Interviewer: A tryptophan stands out on one strand of this site, with a helix nearby. It belongs to our target, a DUF3168 domain-containing protein from Escherichia coli, and the binder is a nanobody.

The target sequence is: MVSDTASDVLDGQAESRITVQIDVWATVPDDADNIREQALDAVRKLAPSVISKTQGYDPDSRLSRATLEFQVIA

The starting nanobody is: DVQLVESGGGLVQPGGSLRLSCAASGRTLSIALTGWFRQAPGKAREFVVAIDFLGKTNDAVSLEGRFTISRDNAKNTVYLQINSLRPEDTAVYYCASSRRGVVGGIFRERFFDYWGQGTLVTVSS

This is the structural model for those sequences.
């Protein structure tokens, strides 16, 4: 309840880095990759950092996955 | 802790309209997959509509476009607009959201990690 919280509020300097993980699912890999790039373009205004891209395939659902992971200051 | 709180349910007449709200805390909906499900008495819970990180929506085809989702990022709230209400729309409506972002328009119930308690919509015949 006390001093640490009040100090942080008054100072206004506290920032958090959050990790955002986005999965794109599509029936073919090229579609998943394309949509992931659209997602990356959409988040550029958030000044993302530590950008990571991976690919995969889920045999149970027979869907391709493209994953985008990045950090933003919240 | 993530909480999703639905509101706006009630009794409406056939042909009417209703807007449900889902306010979230502990989770930013603008970077999540968020959607609505419903469960009628004696039936399995079914998908209604969802909105993804990019703002793309996907609704159940059987609902004939009568259900529209929207998101207000400033209020961290999603809405469900239900038009042309029918008695078969009587159900408990649940808001649900994902821990990870999901895009691409393929939405499975297993993608939703957080669930609200539901709000009852009754359409009198």
């Amino acid at each position: 309840m006390v001093s640490d919280t009040a100090s942080d509020v008054l100072d206004g300097q506290a920032e958090s880095r959050i990790t955002v993980q986005i999965d794109v699912w599509a029936t073919v890999p090229d579609d998943a990759d394309n949509i992931r790039e659209q997602a990356l373009d959409a988040v550029r205004k958030l000044a993302p950092s530590v950008i990571s891209k991976t690919q995969g395939y889920d045999p149970d659902s027979r869907l391709s996955r493209a994953t985008l992971e990045f950090q933003v200051i919240a | 802790d993530v909480q999703l709180v639905e509101s706006g349910g009630g009794l409406v007449q056939p042909g009417g309209s209703l807007r449900l709200s889902c306010a979230a805390s502990g989770r930013t909906l603008s970077i999540a997959l968020t959607g609505w499900f419903r469960q009628a008495p004696g039936k399995a819970r079914e998908f209604v509509v969802a909105i993804d990180f990019l703002g793309k929506t996907n609704d159940a085809v059987s609902l004939e476009g009568r259900f529209t989702i929207s998101r207000d990022n400033a209020k961290n709230t999603v809405y469900l607009q239900i038009n042309s209400l029918r008695p078969e729309d009587t159900a408990v409506y649940y808001c649900a959201s994902s821990r990870r972002g999901v895009v691409g328009g393929i939405f499975r119930e297993r993608f939703f990690d957080y669930w609200g308690q539901g709000t009852l919509v009754t359409v009198s015949s």

How do the two meet?

Designer: Every structure and outcome here is inferred from computer predictions, and none is measured. Numbering runs sequentially along each chain, without an antibody scheme.

The binder's CDR3 loop lies along a target strand, with backbone hydrogen bonds from G101 to target Q21 and D23, and from V103 to target D23. Binder R100 and R110 form salt bridges with target D23 and D58 respectively, while binder I106 and F111 rest against the tryptophan, W25. From CDR2, F53 and L54 reach the target's helix. This design is our reference until a step improves on it.

Interviewer: What happens with the swap F111Y, in CDR3?

Designer: It is predicted to destabilize the complex. The phenylalanine lies against target W25, and tyrosine adds a hydroxyl that may be awkward to accommodate there. The variant has no reliably modelled pose, so that remains an inference. We keep F111.

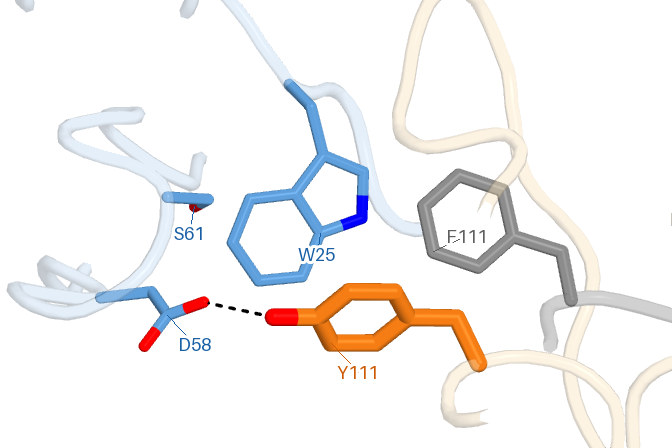
Binder swap F111Y is shown with the old side chain in gray, the new one in orange, and target W25, D58 and S61 in blue. Here and below, any dashes link polar atoms that lie close in one sampled model; only those that persist from model to model count as bonds in the text.

Interviewer: And L54I, in CDR2?

Designer: That is a predicted loss, so leucine stays. L54 touches A39 on the target helix, whereas the isoleucine variant cannot be placed with confidence. The side chains are the same size, but isoleucine branches closer to the backbone and may fit the helix less well.

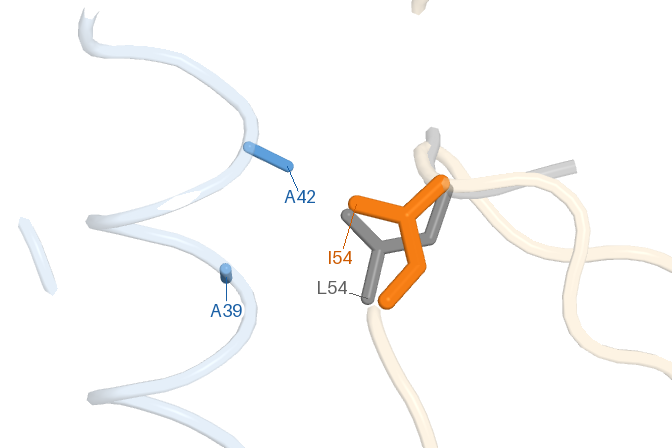
Binder swap L54I appears beside target A39 and A42.

Interviewer: How does V103I fare, in CDR3?

Designer: It is predicted to bind better and becomes the reference. Isoleucine keeps valine's packing against target I22 and V24 and its backbone bond to D23, and adds a backbone bond to target W25. The pose shifts, and binder L54 leaves target A39. A side chain cannot make a backbone bond itself, so the extra carbon probably helps by reseating the loop along the strand.

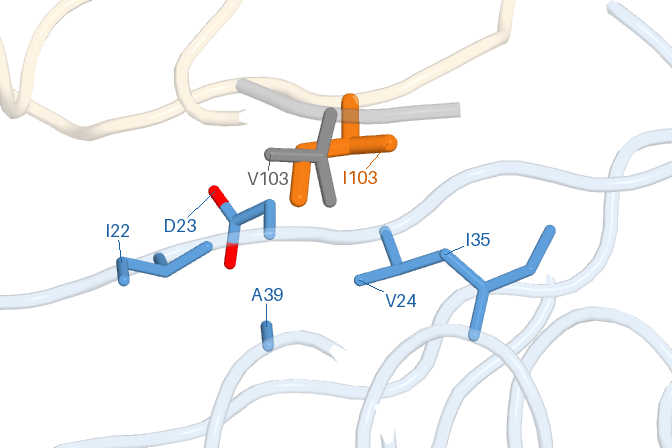
Binder swap V103I is drawn with target I22, D23, V24, I35 and A39.

Interviewer: What about G105L, further along that loop?

Designer: The swap is computed to be unfavorable, and glycine stays. G105 only grazes target W25 and L63. Leucine might seem a natural partner for those hydrophobic residues, but no trustworthy pose emerges. Perhaps the loop needs glycine's freedom to bend here.

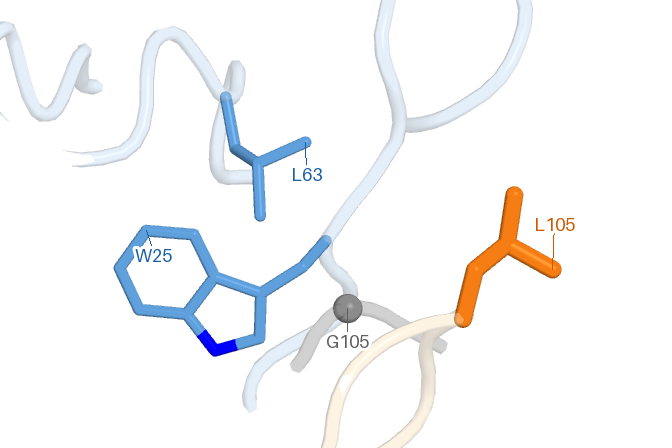
The G105L variant is laid onto the earlier design's pose, with target W25 and L63.

Interviewer: What does V102P do in CDR3?

Designer: It brings a large predicted loss, so we keep valine. V102 makes only light contact with target D23 and W25, but it sits between binder residues that pair with the target's backbone. Proline's ring restricts the backbone and could distort that pairing, though the variant's placement is too uncertain to show it.

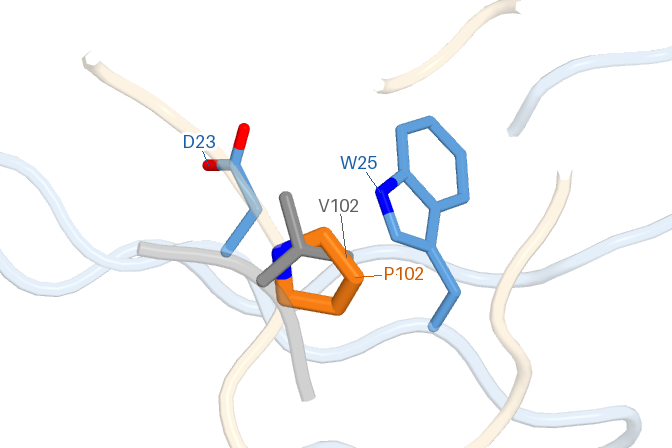
Binder swap V102P is shown near target D23 and W25.

Interviewer: And next door, G101I?

Designer: That is predicted to destabilize the complex severely, and the reference stands. Glycine bonds through its backbone to target Q21 and D23, while isoleucine yields no dependable pose. A bulky, branched side chain may obstruct the close approach of the two backbones.

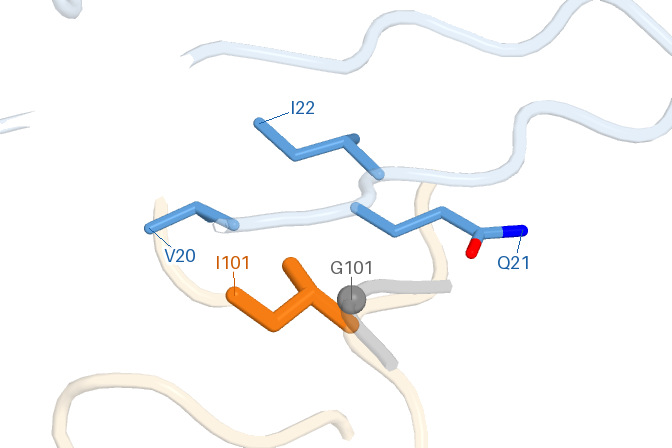
Binder swap G101I appears with target V20, Q21 and I22.

Interviewer: How does G101V compare with the reference?

Designer: It is predicted to bind far worse and is dropped. Valine is smaller than isoleucine, yet again there is no convincing arrangement in which to look for the bonds to target Q21 and D23. Trimming one carbon is apparently not enough.

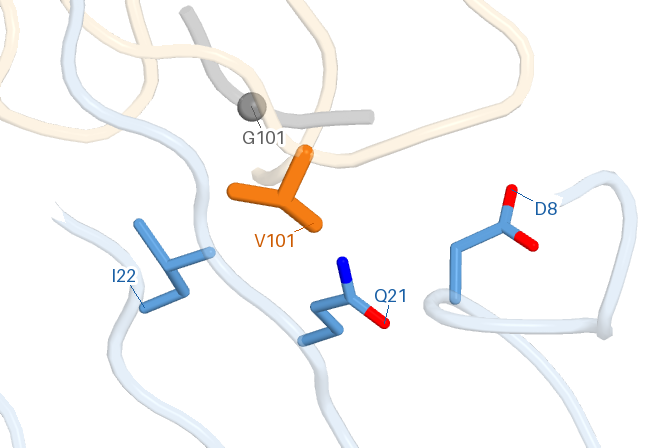
Binder swap G101V is drawn with target D8, Q21 and I22.

Interviewer: And G101M?

Designer: Another large predicted loss, with the pose unresolved, so G101 remains. Methionine is flexible and unbranched, which means branching alone cannot explain these results. More likely, pairing with the target strand here favors having no side chain, whether for space or for backbone shape.

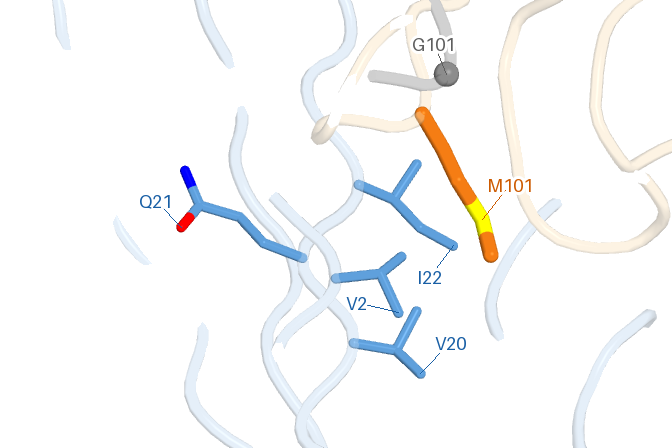
Binder swap G101M is shown among target V2, V20, Q21 and I22.

Interviewer: Back in CDR2, what comes of F53L?

Designer: It is predicted to stabilize the complex, and it joins V103I in the reference. Before the swap, phenylalanine contacts target I22, A39 and V43, spanning strand and helix. Leucine contacts only I22. Those contacts do not explain the gain, although a smaller hydrophobic side chain may settle more easily than a rigid ring.

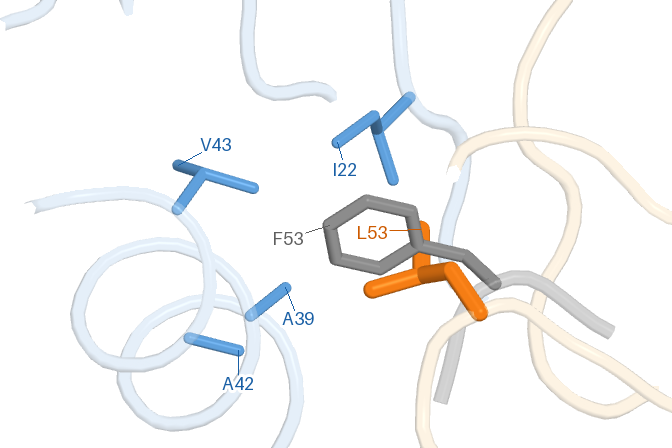
Binder swap F53L appears with target I22, A39, A42 and V43.

Interviewer: What about I106G, in CDR3?

Designer: This step is computed to be favorable, so the reference now carries V103I, F53L and I106G. By this point I106 only brushes target L63, and glycine has no persistent contact with the target. Little packing is given up, and the loop may gain room or flexibility in return.

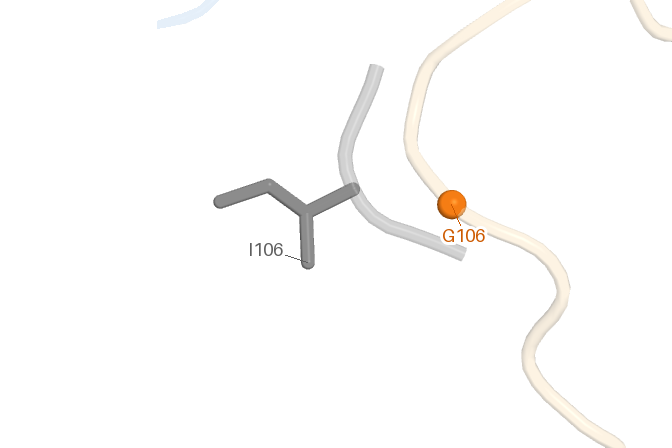
Binder swap I106G is shown with no target residue close enough to draw.

Interviewer: Turning to CDR1, how does T28V do?

Designer: It is predicted to bind much worse, and threonine stays. Neither residue holds a contact with the target, but the pose moves and binder R100 loses its hydrogen bond to target Q21. Replacing threonine's hydroxyl with a methyl may alter the shape of CDR1, with effects that reach the interface indirectly.

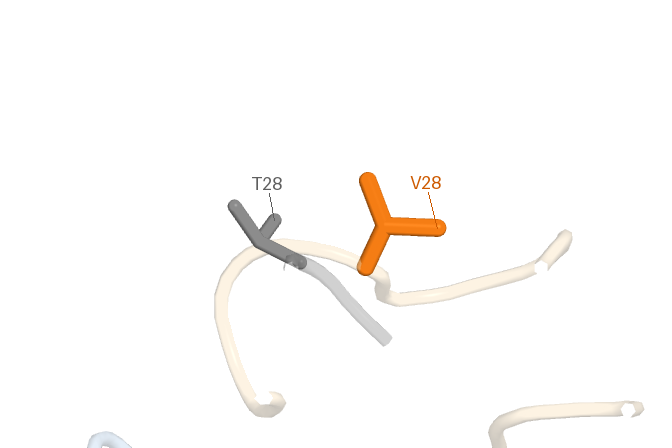
For T28V, the old binder is laid onto the new pose, with no target residue close enough to draw.

Interviewer: What does G105L do on the present reference?

Designer: It gives a predicted loss and is not kept. This time leucine has a defined place: where glycine skims target W25 and L63, it makes a backbone bond to W25 and packs against target A26, T27 and L63. Binder I103 also gains contact with target I22, and binder R108 forms a salt bridge with target D58. These additions do not account for the result. A cost in loop conformation would fit both G105L steps.

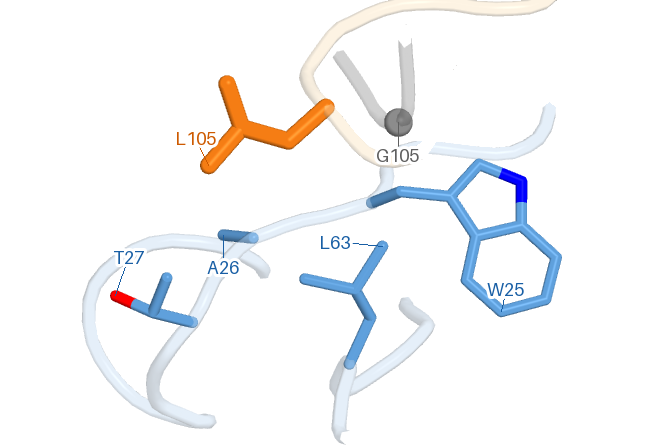
Binder swap G105L is drawn with target W25, A26, T27 and L63.

Interviewer: And G101V on this reference?

Designer: It is computed to be strongly unfavorable, so glycine stays. The backbone bonds to target Q21 and D23 survive, valine touches target I22, and in a shifted pose binder I31 reaches target L46. Broken bonds therefore cannot be the whole story at this position. Making room for a side chain may push the binder into a poorer overall fit.

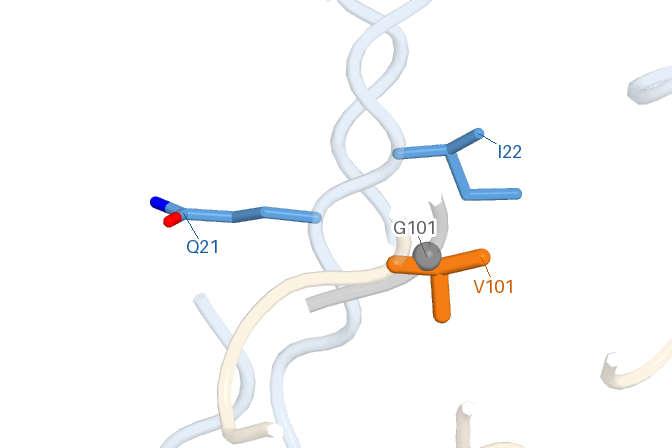
Binder swap G101V appears beside target Q21 and I22.

Interviewer: What happens with its neighbor, in the swap R100T?

Designer: The predicted loss is large, and we retain arginine. R100 lies against target Q21, hydrogen bonds to it, and pairs its positive charge with target D23. Threonine touches target M1 and Q21 but makes neither the hydrogen bond nor the salt bridge. Being short and neutral, it probably cannot replace what arginine supplies.

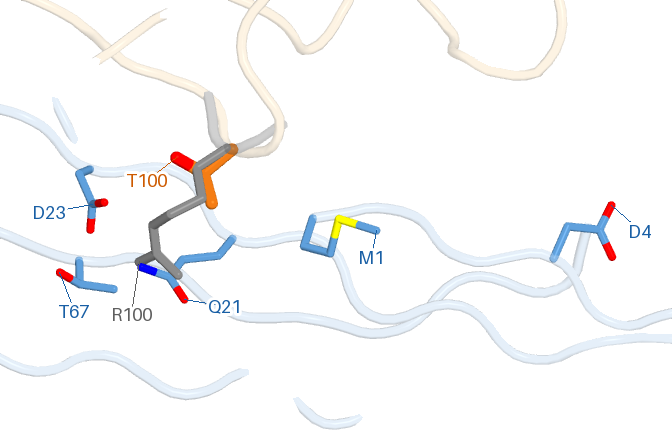
Binder swap R100T is shown with target M1, D4, Q21, D23 and T67.

Interviewer: How about I31R, in CDR1?

Designer: That swap is predicted to destabilize the complex greatly, so it is discarded. Isoleucine rests on V20 of the target strand, while the arginine variant has no reliable placement. A long, charged side chain is plausibly a poor match for that hydrophobic spot.

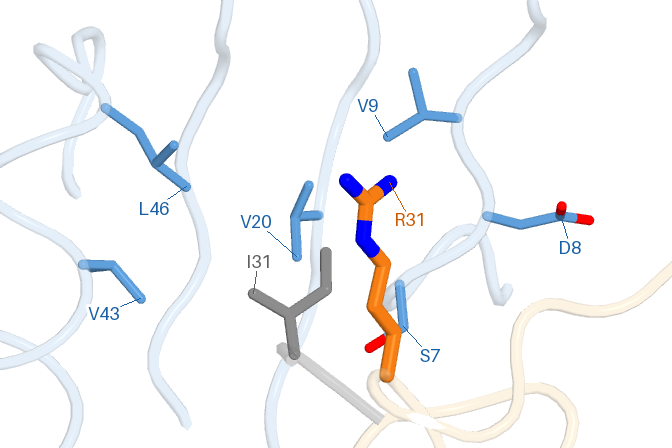
Binder swap I31R is drawn with target S7, D8, V9, V20, V43 and L46.

Interviewer: And R99S, in CDR3?

Designer: Predicted binding is essentially unchanged, and the reference keeps R99. Neither arginine nor serine engages the target steadily. The contrast with binder R100 suggests that a positive charge in this stretch matters when it has a specific partner.

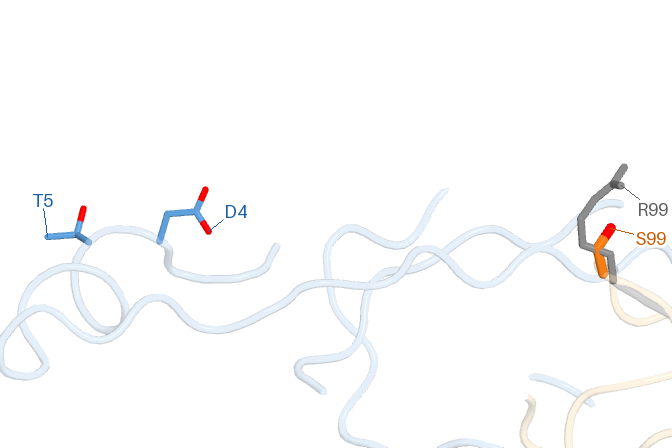
Binder swap R99S appears with target D4 and T5.

Interviewer: What does G26Y do in CDR1?

Designer: It is computed to be about neutral and is not carried forward. Neither residue makes lasting contact with the target. Unlike binder position 101, this one seems to have room for a large side chain, but gains nothing from it.

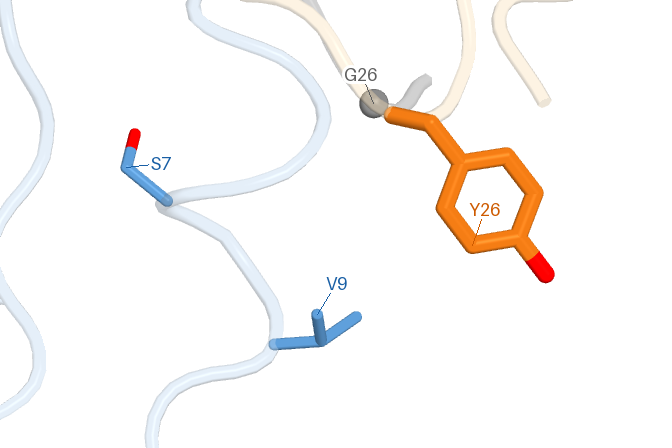
Binder swap G26Y is shown with target S7 and V9.

Interviewer: And G101D, in CDR3?

Designer: It is predicted to bind far worse, leaving the reference as it is. Glycine's pairing with target Q21 and D23 gives way to an uncertain pose. Aspartate's charge could be unwelcome near target D23, but uncharged replacements also fare badly, so the simpler inference is that the side chain itself is the problem.

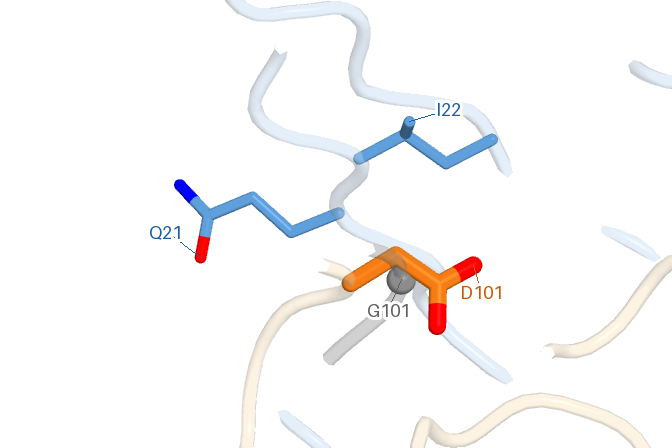
Binder swap G101D is drawn beside target Q21 and I22.

Interviewer: Which design comes out best overall?

Designer: The one carrying F53L, V103I and I106G. It is predicted to bind far better than the start, with moderate confidence in the modelled interface.

Its sequence is: DVQLVESGGGLVQPGGSLRLSCAASGRTLSIALTGWFRQAPGKAREFVVAIDLLGKTNDAVSLEGRFTISRDNAKNTVYLQINSLRPEDTAVYYCASSRRGVIGGGFRERFFDYWGQGTLVTVSS

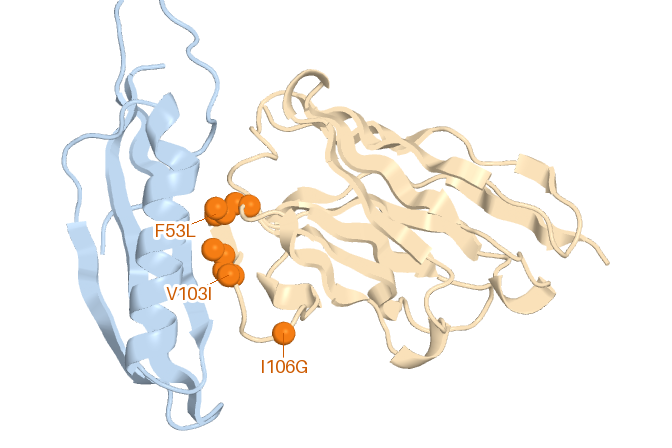
The whole final complex shows the target in pale blue and the binder in pale orange, with side chains that differ from the start as orange spheres.

Interviewer: So what does this target want from a binder?

Designer: The predictions favor a CDR3 that pairs backbone to backbone with the target strand from Q21 to W25. On the binder, that means glycine at 101, isoleucine at 103 to pack against target V24 and I35, and arginine at 100 to engage target Q21 and D23. Around this core they favor aliphatic side chains: binder I31 on target V20, L53 on target I22 and A39 in the final model, and L54 on target Q38. Glycine is preferred over leucine at binder 105 and over isoleucine at 106.

They disfavor a side chain at binder 101, proline at 102, arginine at 31 and a short, neutral residue at 100. Even the conservative swaps F111Y, L54I and T28V bring predicted losses. Extra contacts alone are a poor guide here, and what the predictions appear to favor is a loop that can lie comfortably along the target strand, with modest hydrophobic side chains beside it.